Editing a nanobody against Mini-ribonuclease 3

The starting design is a 120-residue nanobody (VHH) with no reliably predicted position on its target, Mini-ribonuclease 3 from Bacillus cereus. All structures and effects on binding described here come from computation rather than experiment.

Target sequence: MIDAKQLNSLALAYMGDAVYEQYIRYHLLQKGKVRPNQLHRLGTSFVSAKAQAKVVYHLLETAFLTEEEEAVLRRGRNANSGTVPKNTDVQTYRHSTAFEALIGYHHLLNNRERLDEIVYKAIAVLEEQEGGTSS

Starting nanobody: EVQLVESGGGLVQPGGSLRLSCAASGFDFSEYALHWVRQAPGKGLEWIGRINGDGTTNYAPSLKSLVTISRDNSKNTLYLQMNSLRAEDTATYYCVRGVVIFDYFAYSHWGQGTTVTVSS

Co-folded model of the target and the binder:
């Protein structure tokens, strides 16, 4: 049994990365995106560090998160002193790690409804900002 | 475009009170949390507090008893009430839409600021 409240933020982000990827892949398949090149390109627009940082900024700007959730984000943002991916500034990378830690936190606590709520909000934010009209 | 315009600053005597206003436009005001931040001359930025779209507030602990943040969503206006003003409250006061936690300032929308001087 894993105690999510005792895990460090990088371990939470490790799990959250996989969980969020699963949500995004399912979302794209639901929209009828089945070509491999299309799935890869569109998936990257959701899971990239820049996309995840944009989501974090929106969730904080709209006060979507509880104080507990903001504390998880803050710890995740402050936890990483490791290697930053090439072509990603430090602040973007730290915010993406924070987002993944939040996802991992709720997943490992089995907070399914809140996890869905956060992820679907993230998807909505990113689809709206993509210049989001299909017409 | 997002615009935030502060007003209400000026000279006030120690122990006095002042209410600052911030007029907002270019976004759905009621959806966003707004912050007050100040910068004293020669000092760094100091977060004062936040008010959410629903009116829930959160304040810096050192200022909690001295300030009140409110909003009027029908007028797209944010307010900061300051009481028992002291010389150390002399600063430029900014309203901010965005994230104002540690390193987030660079991604926020800022007003131009309004200057408050507390002096005898």

Residues are numbered sequentially along each chain, not by an antibody convention. Each trial edits the best design so far, called the parent, and is compared with it.

Trial 1. N52M in CDR2, with D103Y and Y107E in CDR3, scores below the parent. A polar amide becomes hydrophobic, while CDR3 effectively moves a negative charge and an aromatic ring. Neither design has a dependable placement on the target, so contacts cannot explain the drop.

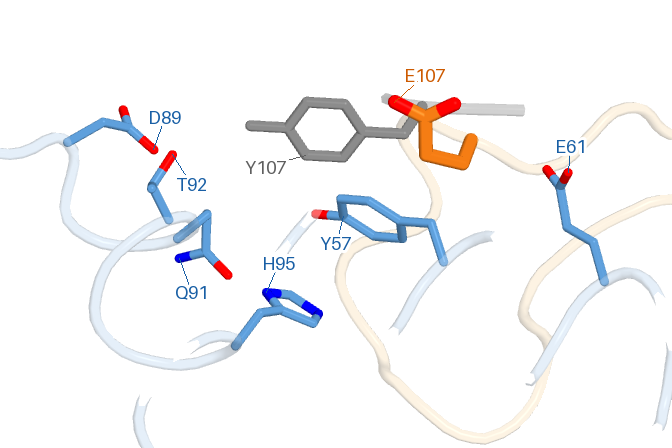
Y107E near target Tyr57, Glu61 and His95, with the old side chain gray, the new one orange and target residues blue. Throughout, dashed lines are the polar contacts of just the one model drawn; only those that persist from model to model count as bonds in the text.

Trial 2. Together, E31L, D103H and Y107I are expected to reduce affinity. They remove acids from CDR1 and CDR3 and replace a tyrosine with a branched aliphatic side chain. The binder's position remains uncertain, and no single edit can be blamed.

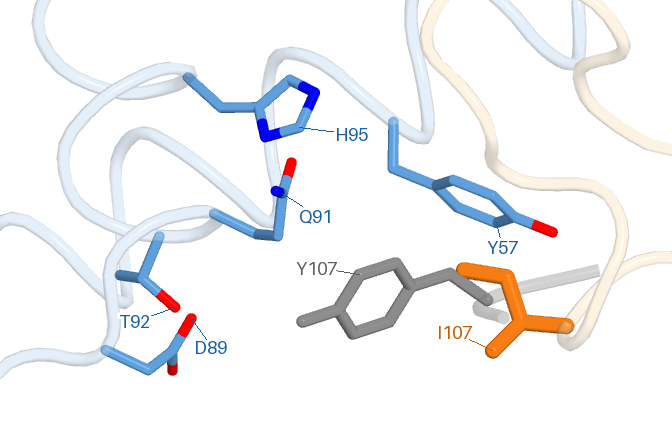
Y107I, shown with target Tyr57, Gln91 and His95.

Trial 3. F102G, Y104E and Y107E leave predicted affinity about unchanged. CDR3 gives up aromatic rings for a flexible glycine and acidic side chains, a substantial chemical change that still yields no well-defined interface.

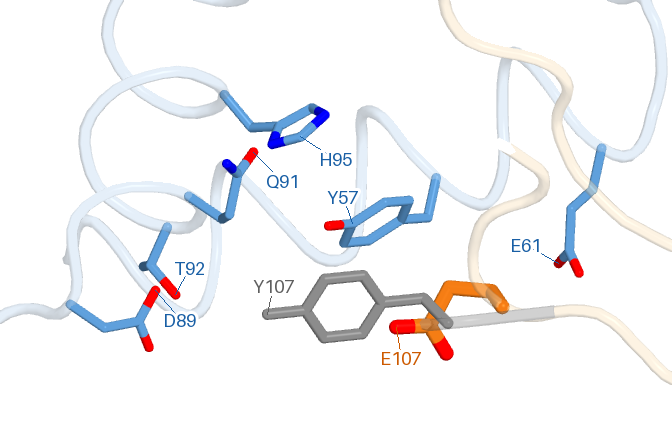
Y107E, with target Tyr57, Glu61 and Gln91 among the residues drawn.

Trial 4. With N52L, N58R and Y104V, the design scores below the parent. CDR2 trades its asparagines for a hydrophobic side chain and a positive one, while binder position 104 shrinks. There are no trustworthy contacts to interpret.

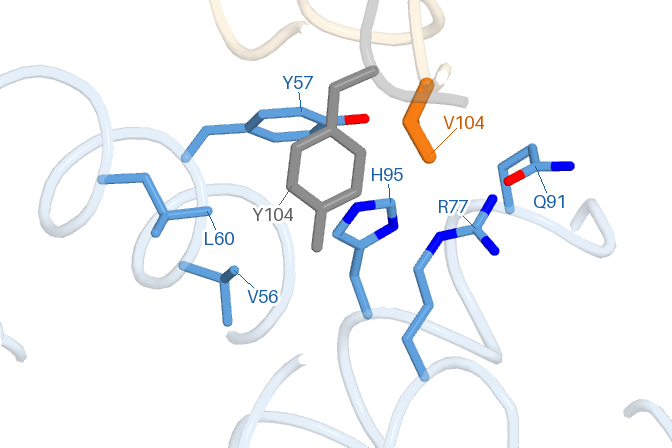
Y104V near target Tyr57, Leu60 and Arg77.

Trial 5. Y104Q alone is expected to reduce affinity. A neutral, flexible amide serves less well than the aromatic ring in this background, but without a settled placement the reason is unknown. The starting design remains the parent.

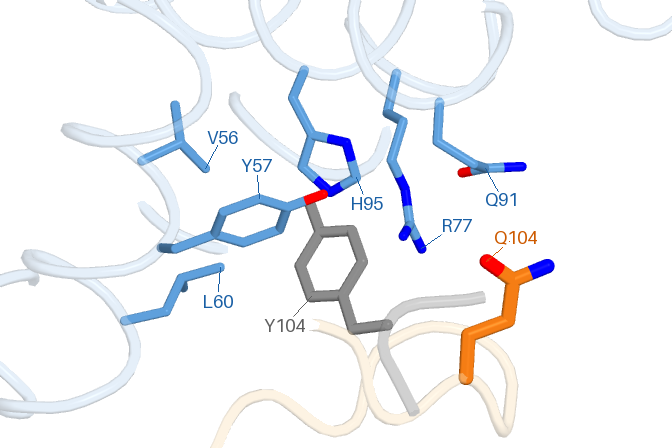
Y104Q, shown with target Arg77, Gln91 and His95.

Trial 6. V99A, F102G and Y104E score above the parent and are carried forward. The nanobody now has a defined position on a largely helical surface. Its Ala99 rests against target Tyr57 and Leu60, Gly102 grazes target Arg74, and Glu104 lies along target Arg77, forming salt bridges with it and Arg94. A small side chain plausibly fits the hydrophobic patch, while the acid complements the arginines. Trial 3 also contains F102G and Y104E, which points toward V99A as important, although the designs differ at position 107 too.

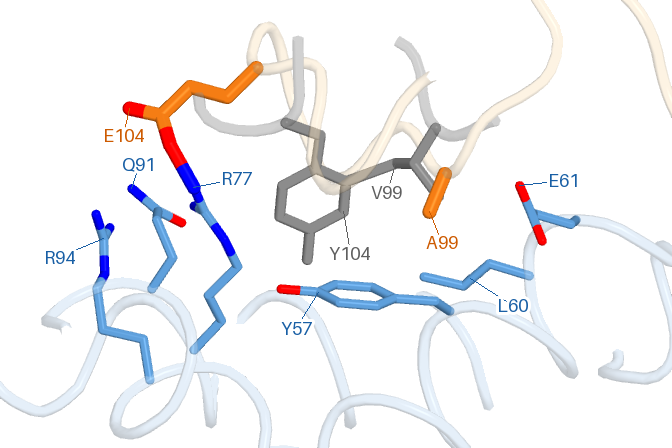
Y104E and V99A, with the old binder laid onto the new pose, near target Tyr57, Leu60, Arg77 and Arg94.

Trial 7. N52Y is expected to reduce affinity. The parent's Asn52 sits against Ala63 in a target loop, whereas with tyrosine the binder can no longer be placed reliably. The ring may be too bulky for that spot.

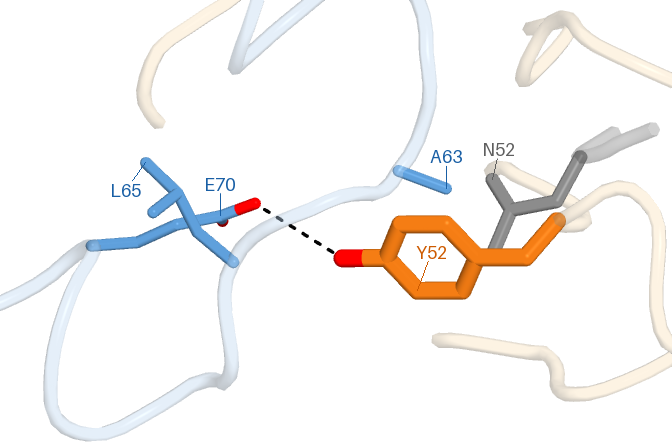
N52Y beside target Ala63, Leu65 and Glu70.

Trial 8. The reversion E104Y scores about level with the parent, so Glu104 stays. Tyrosine gives up the salt bridges to target Arg77 and Arg94, but lies against Arg77, Gln91 and His95 and hydrogen-bonds to Gln91. Binder Ile101 also loses contact with target Leu60. The gains and losses may balance, suggesting that this interface does not require a charge at position 104.

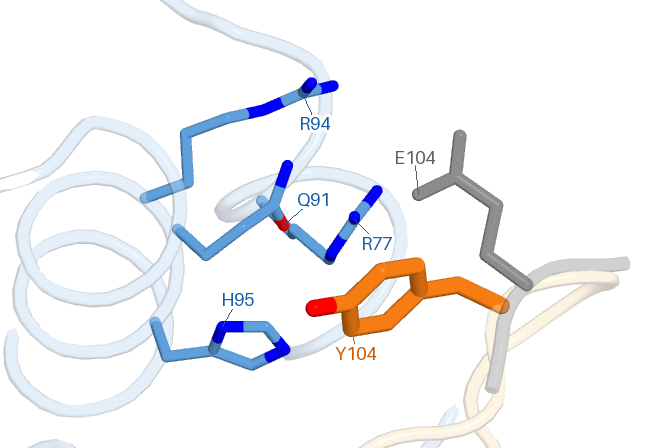
E104Y among target Arg77, Gln91, Arg94 and His95.

Trial 9. I101L with Y107L makes little difference to predicted affinity, and the pair is not kept. Binder Ile101 touches target Leu60, Arg74 and Arg77; leucine also reaches Glu70 and Leu73 and adds a backbone hydrogen bond to Arg77. Binder Leu107 preserves the contact with target Tyr57. Elsewhere, binder Asn58 meets target Glu67, while binder Tyr32 leaves target Thr62. Broader contact need not mean a better design.

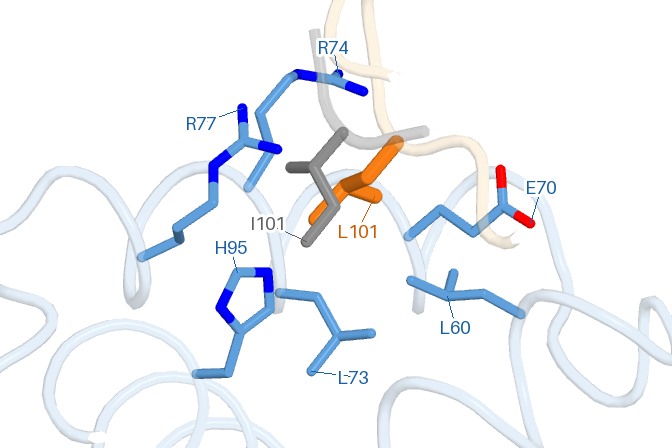
I101L amid target Leu60, Glu70, Leu73, Arg74 and Arg77.

Trial 10. I101L with Y107E is expected to enhance affinity, and both edits enter the parent. Binder Leu101 gains the same contacts as in trial 9, and Glu107 touches target Tyr57 as tyrosine does. The two trials differ only at position 107, so glutamate is favored over leucine there. The contacts do not say why; perhaps a partly exposed site suits a polar side chain. The contribution of I101L itself is not isolated.

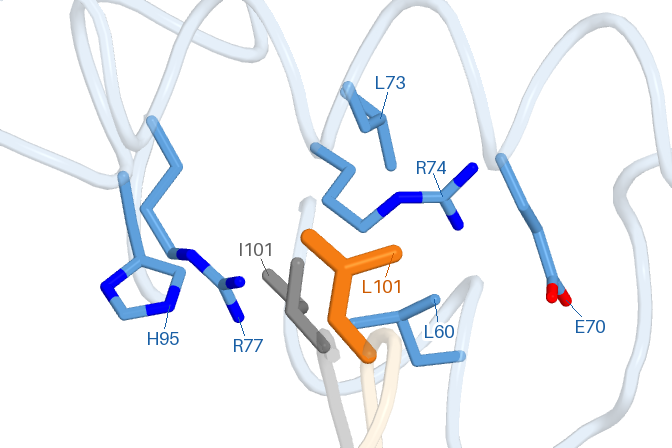
I101L, shown with target Leu60, Leu73, Arg74 and Arg77.

Trial 11. R97Y and A106Y score about the same as the parent and are not retained. Binder Arg97 forms a salt bridge with target Glu61, whereas Tyr97 makes no consistent target contact. Binder Tyr106 keeps alanine's contacts with target Tyr57 and His95 and adds a hydrogen bond to Arg77. That gain may be offset by the lost salt bridge and by binder Glu107 now lying near the similarly charged target Glu61.

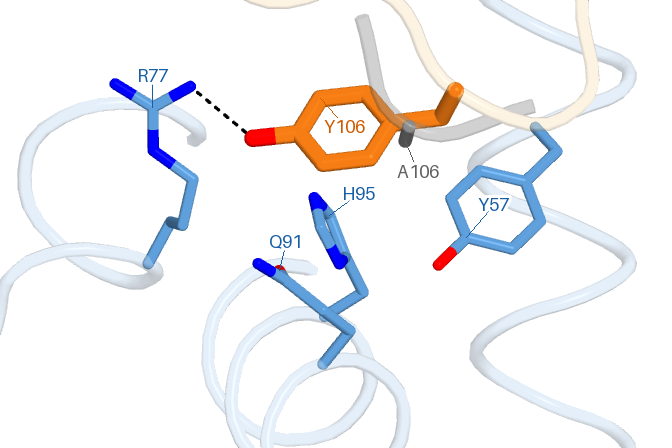
A106Y near target Tyr57, Arg77, Gln91 and His95.

Trial 12. A99M, V100I and G102E are expected to reduce affinity sharply. In the parent, Ala99 nestles against target Tyr57 and Leu60, while Val100 and Gly102 only brush target Leu60 and Arg74, respectively. All three residues grow, and the predicted placement becomes unreliable. Crowding at 99 or loss of glycine's flexibility could be responsible, but the effects cannot be separated.

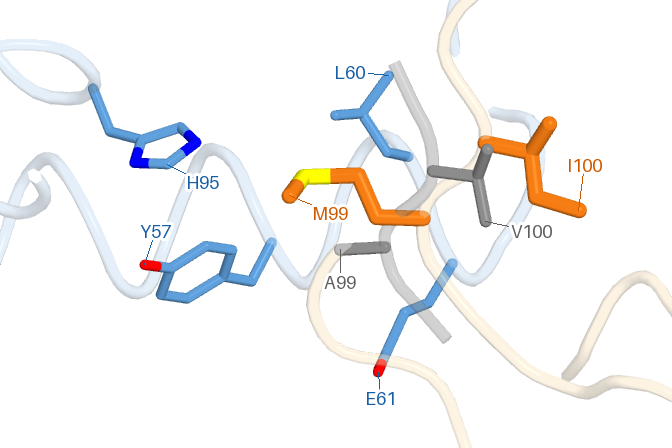
A99M and V100I, with target Tyr57, Leu60, Glu61 and His95.

Trial 13. V100Y scores above the parent and is kept. Like valine, the tyrosine only skims target Leu60, so direct contact does not explain the gain. The changes lie nearby: binder Leu101 switches its backbone hydrogen bond from target Arg77 to Arg74, and binder Asp103 gains a salt bridge with Arg77. The ring may therefore act indirectly, by adjusting how CDR3 sits.

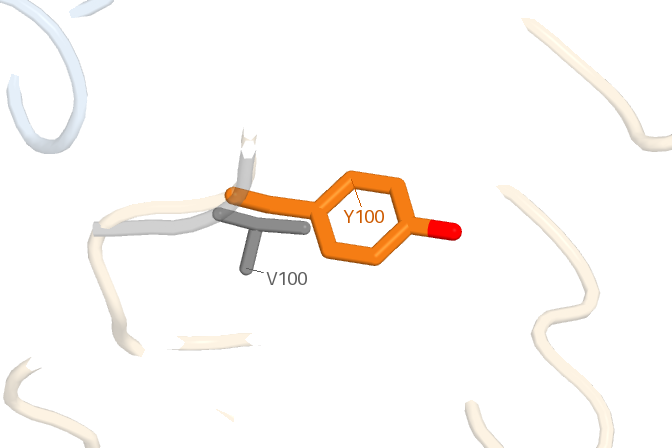
V100Y, with no target residue close enough to be drawn.

Trial 14. The combination of Y32K, A99Y and E107W scores far below the parent. Binder Tyr32 rests against target Glu61 and Thr62, which lysine hardly reaches. Binder Tyr99 retains contact with target Tyr57 and Leu60 and adds a hydrogen bond to His95, while Trp107 meets target Glu61 instead of Tyr57. Binder Ala106 also loses Tyr57, and the Leu101 backbone bond returns from target Arg74 to Arg77. The larger rings may displace CDR3 as CDR1 loosens, though no edit is tested alone.

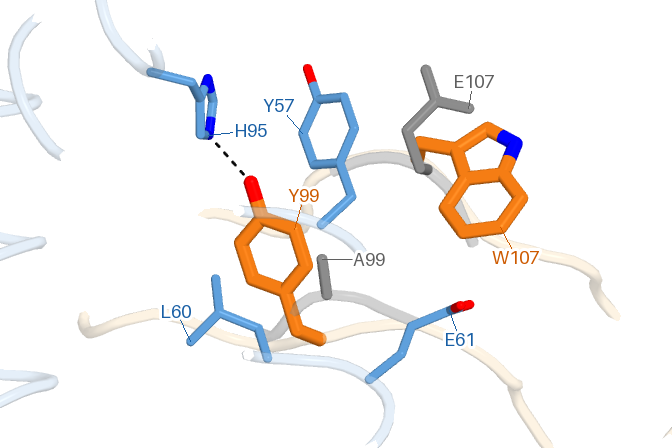
A99Y and E107W near target Tyr57, Leu60, Glu61 and His95.

Trial 15. D103Q and E107F are expected to reduce affinity, so the parent stands. Binder Asp103's salt bridge with target Arg77 gives way to a glancing glutamine contact, and Phe107 lies against target Glu61 rather than Tyr57. The backbones of binder Leu101 and Gly102 now hydrogen-bond to target Arg77, while Leu101's bond to Arg74 is lost. These new bonds apparently do not compensate for removing the acids.

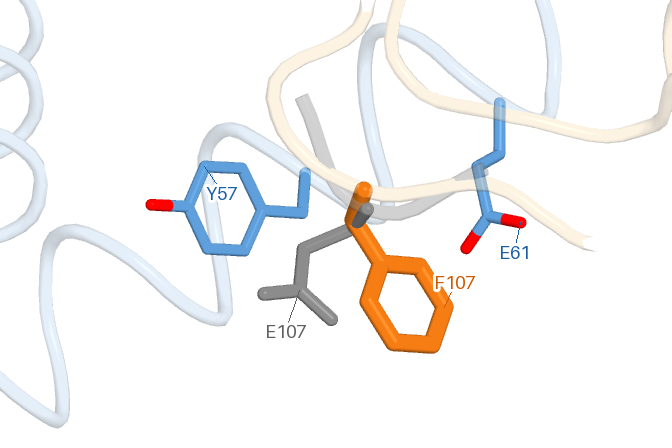
E107F beside target Tyr57 and Glu61.

The best design overall comes from trial 13 and scores far above the start, with a confidently predicted interface. It carries V99A, V100Y, I101L, F102G, Y104E and Y107E, all in CDR3.

Final nanobody: EVQLVESGGGLVQPGGSLRLSCAASGFDFSEYALHWVRQAPGKGLEWIGRINGDGTTNYAPSLKSLVTISRDNSKNTLYLQMNSLRAEDTATYYCVRGAYLGDEFAESHWGQGTTVTVSS

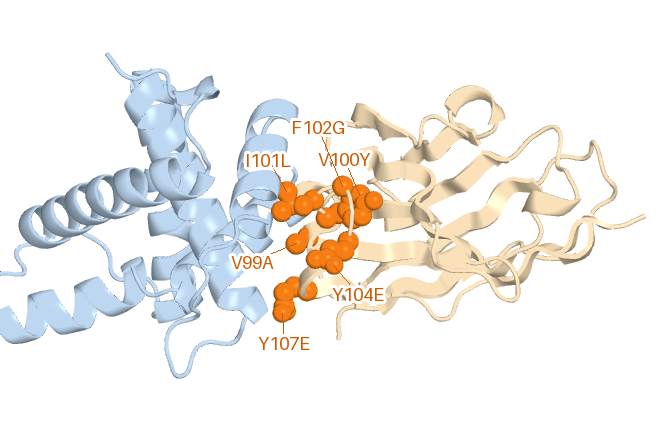
The final complex, with the target pale blue, the binder pale orange and side chains that differ from the start as orange spheres.

The predictions favor a binder with compact hydrophobic contacts flanked by complementary charges. Small Ala99 fits against target Tyr57 and Leu60, and aliphatic Leu101 spans target Leu60, Glu70, Leu73 and Arg77. Binder Arg50 and Arg97 pair with target Glu70 and Glu61, while binder Asp103 and Glu104 pair with target Arg77 and Arg94. Tyrosine does about as well at 104 when tried in the defined interface.

Around this center, binder Ala106 and Glu107 meet target Tyr57, with glutamate preferred to leucine at 107, and Tyr100 seems to help indirectly. In CDR1, the aromatic Tyr32 covers target Glu61 and Thr62, and Ala33 bonds backbone to backbone with Glu61. In CDR2, the small polar Asn52 and Asn58 meet target Ala63 and Glu67. The predictions argue against a bulky ring at binder position 52 and, on the weaker evidence of combined edits, against enlarging Ala99 or Gly102, replacing Tyr32 with lysine, neutralizing Asp103, or placing a large aromatic side chain at 107.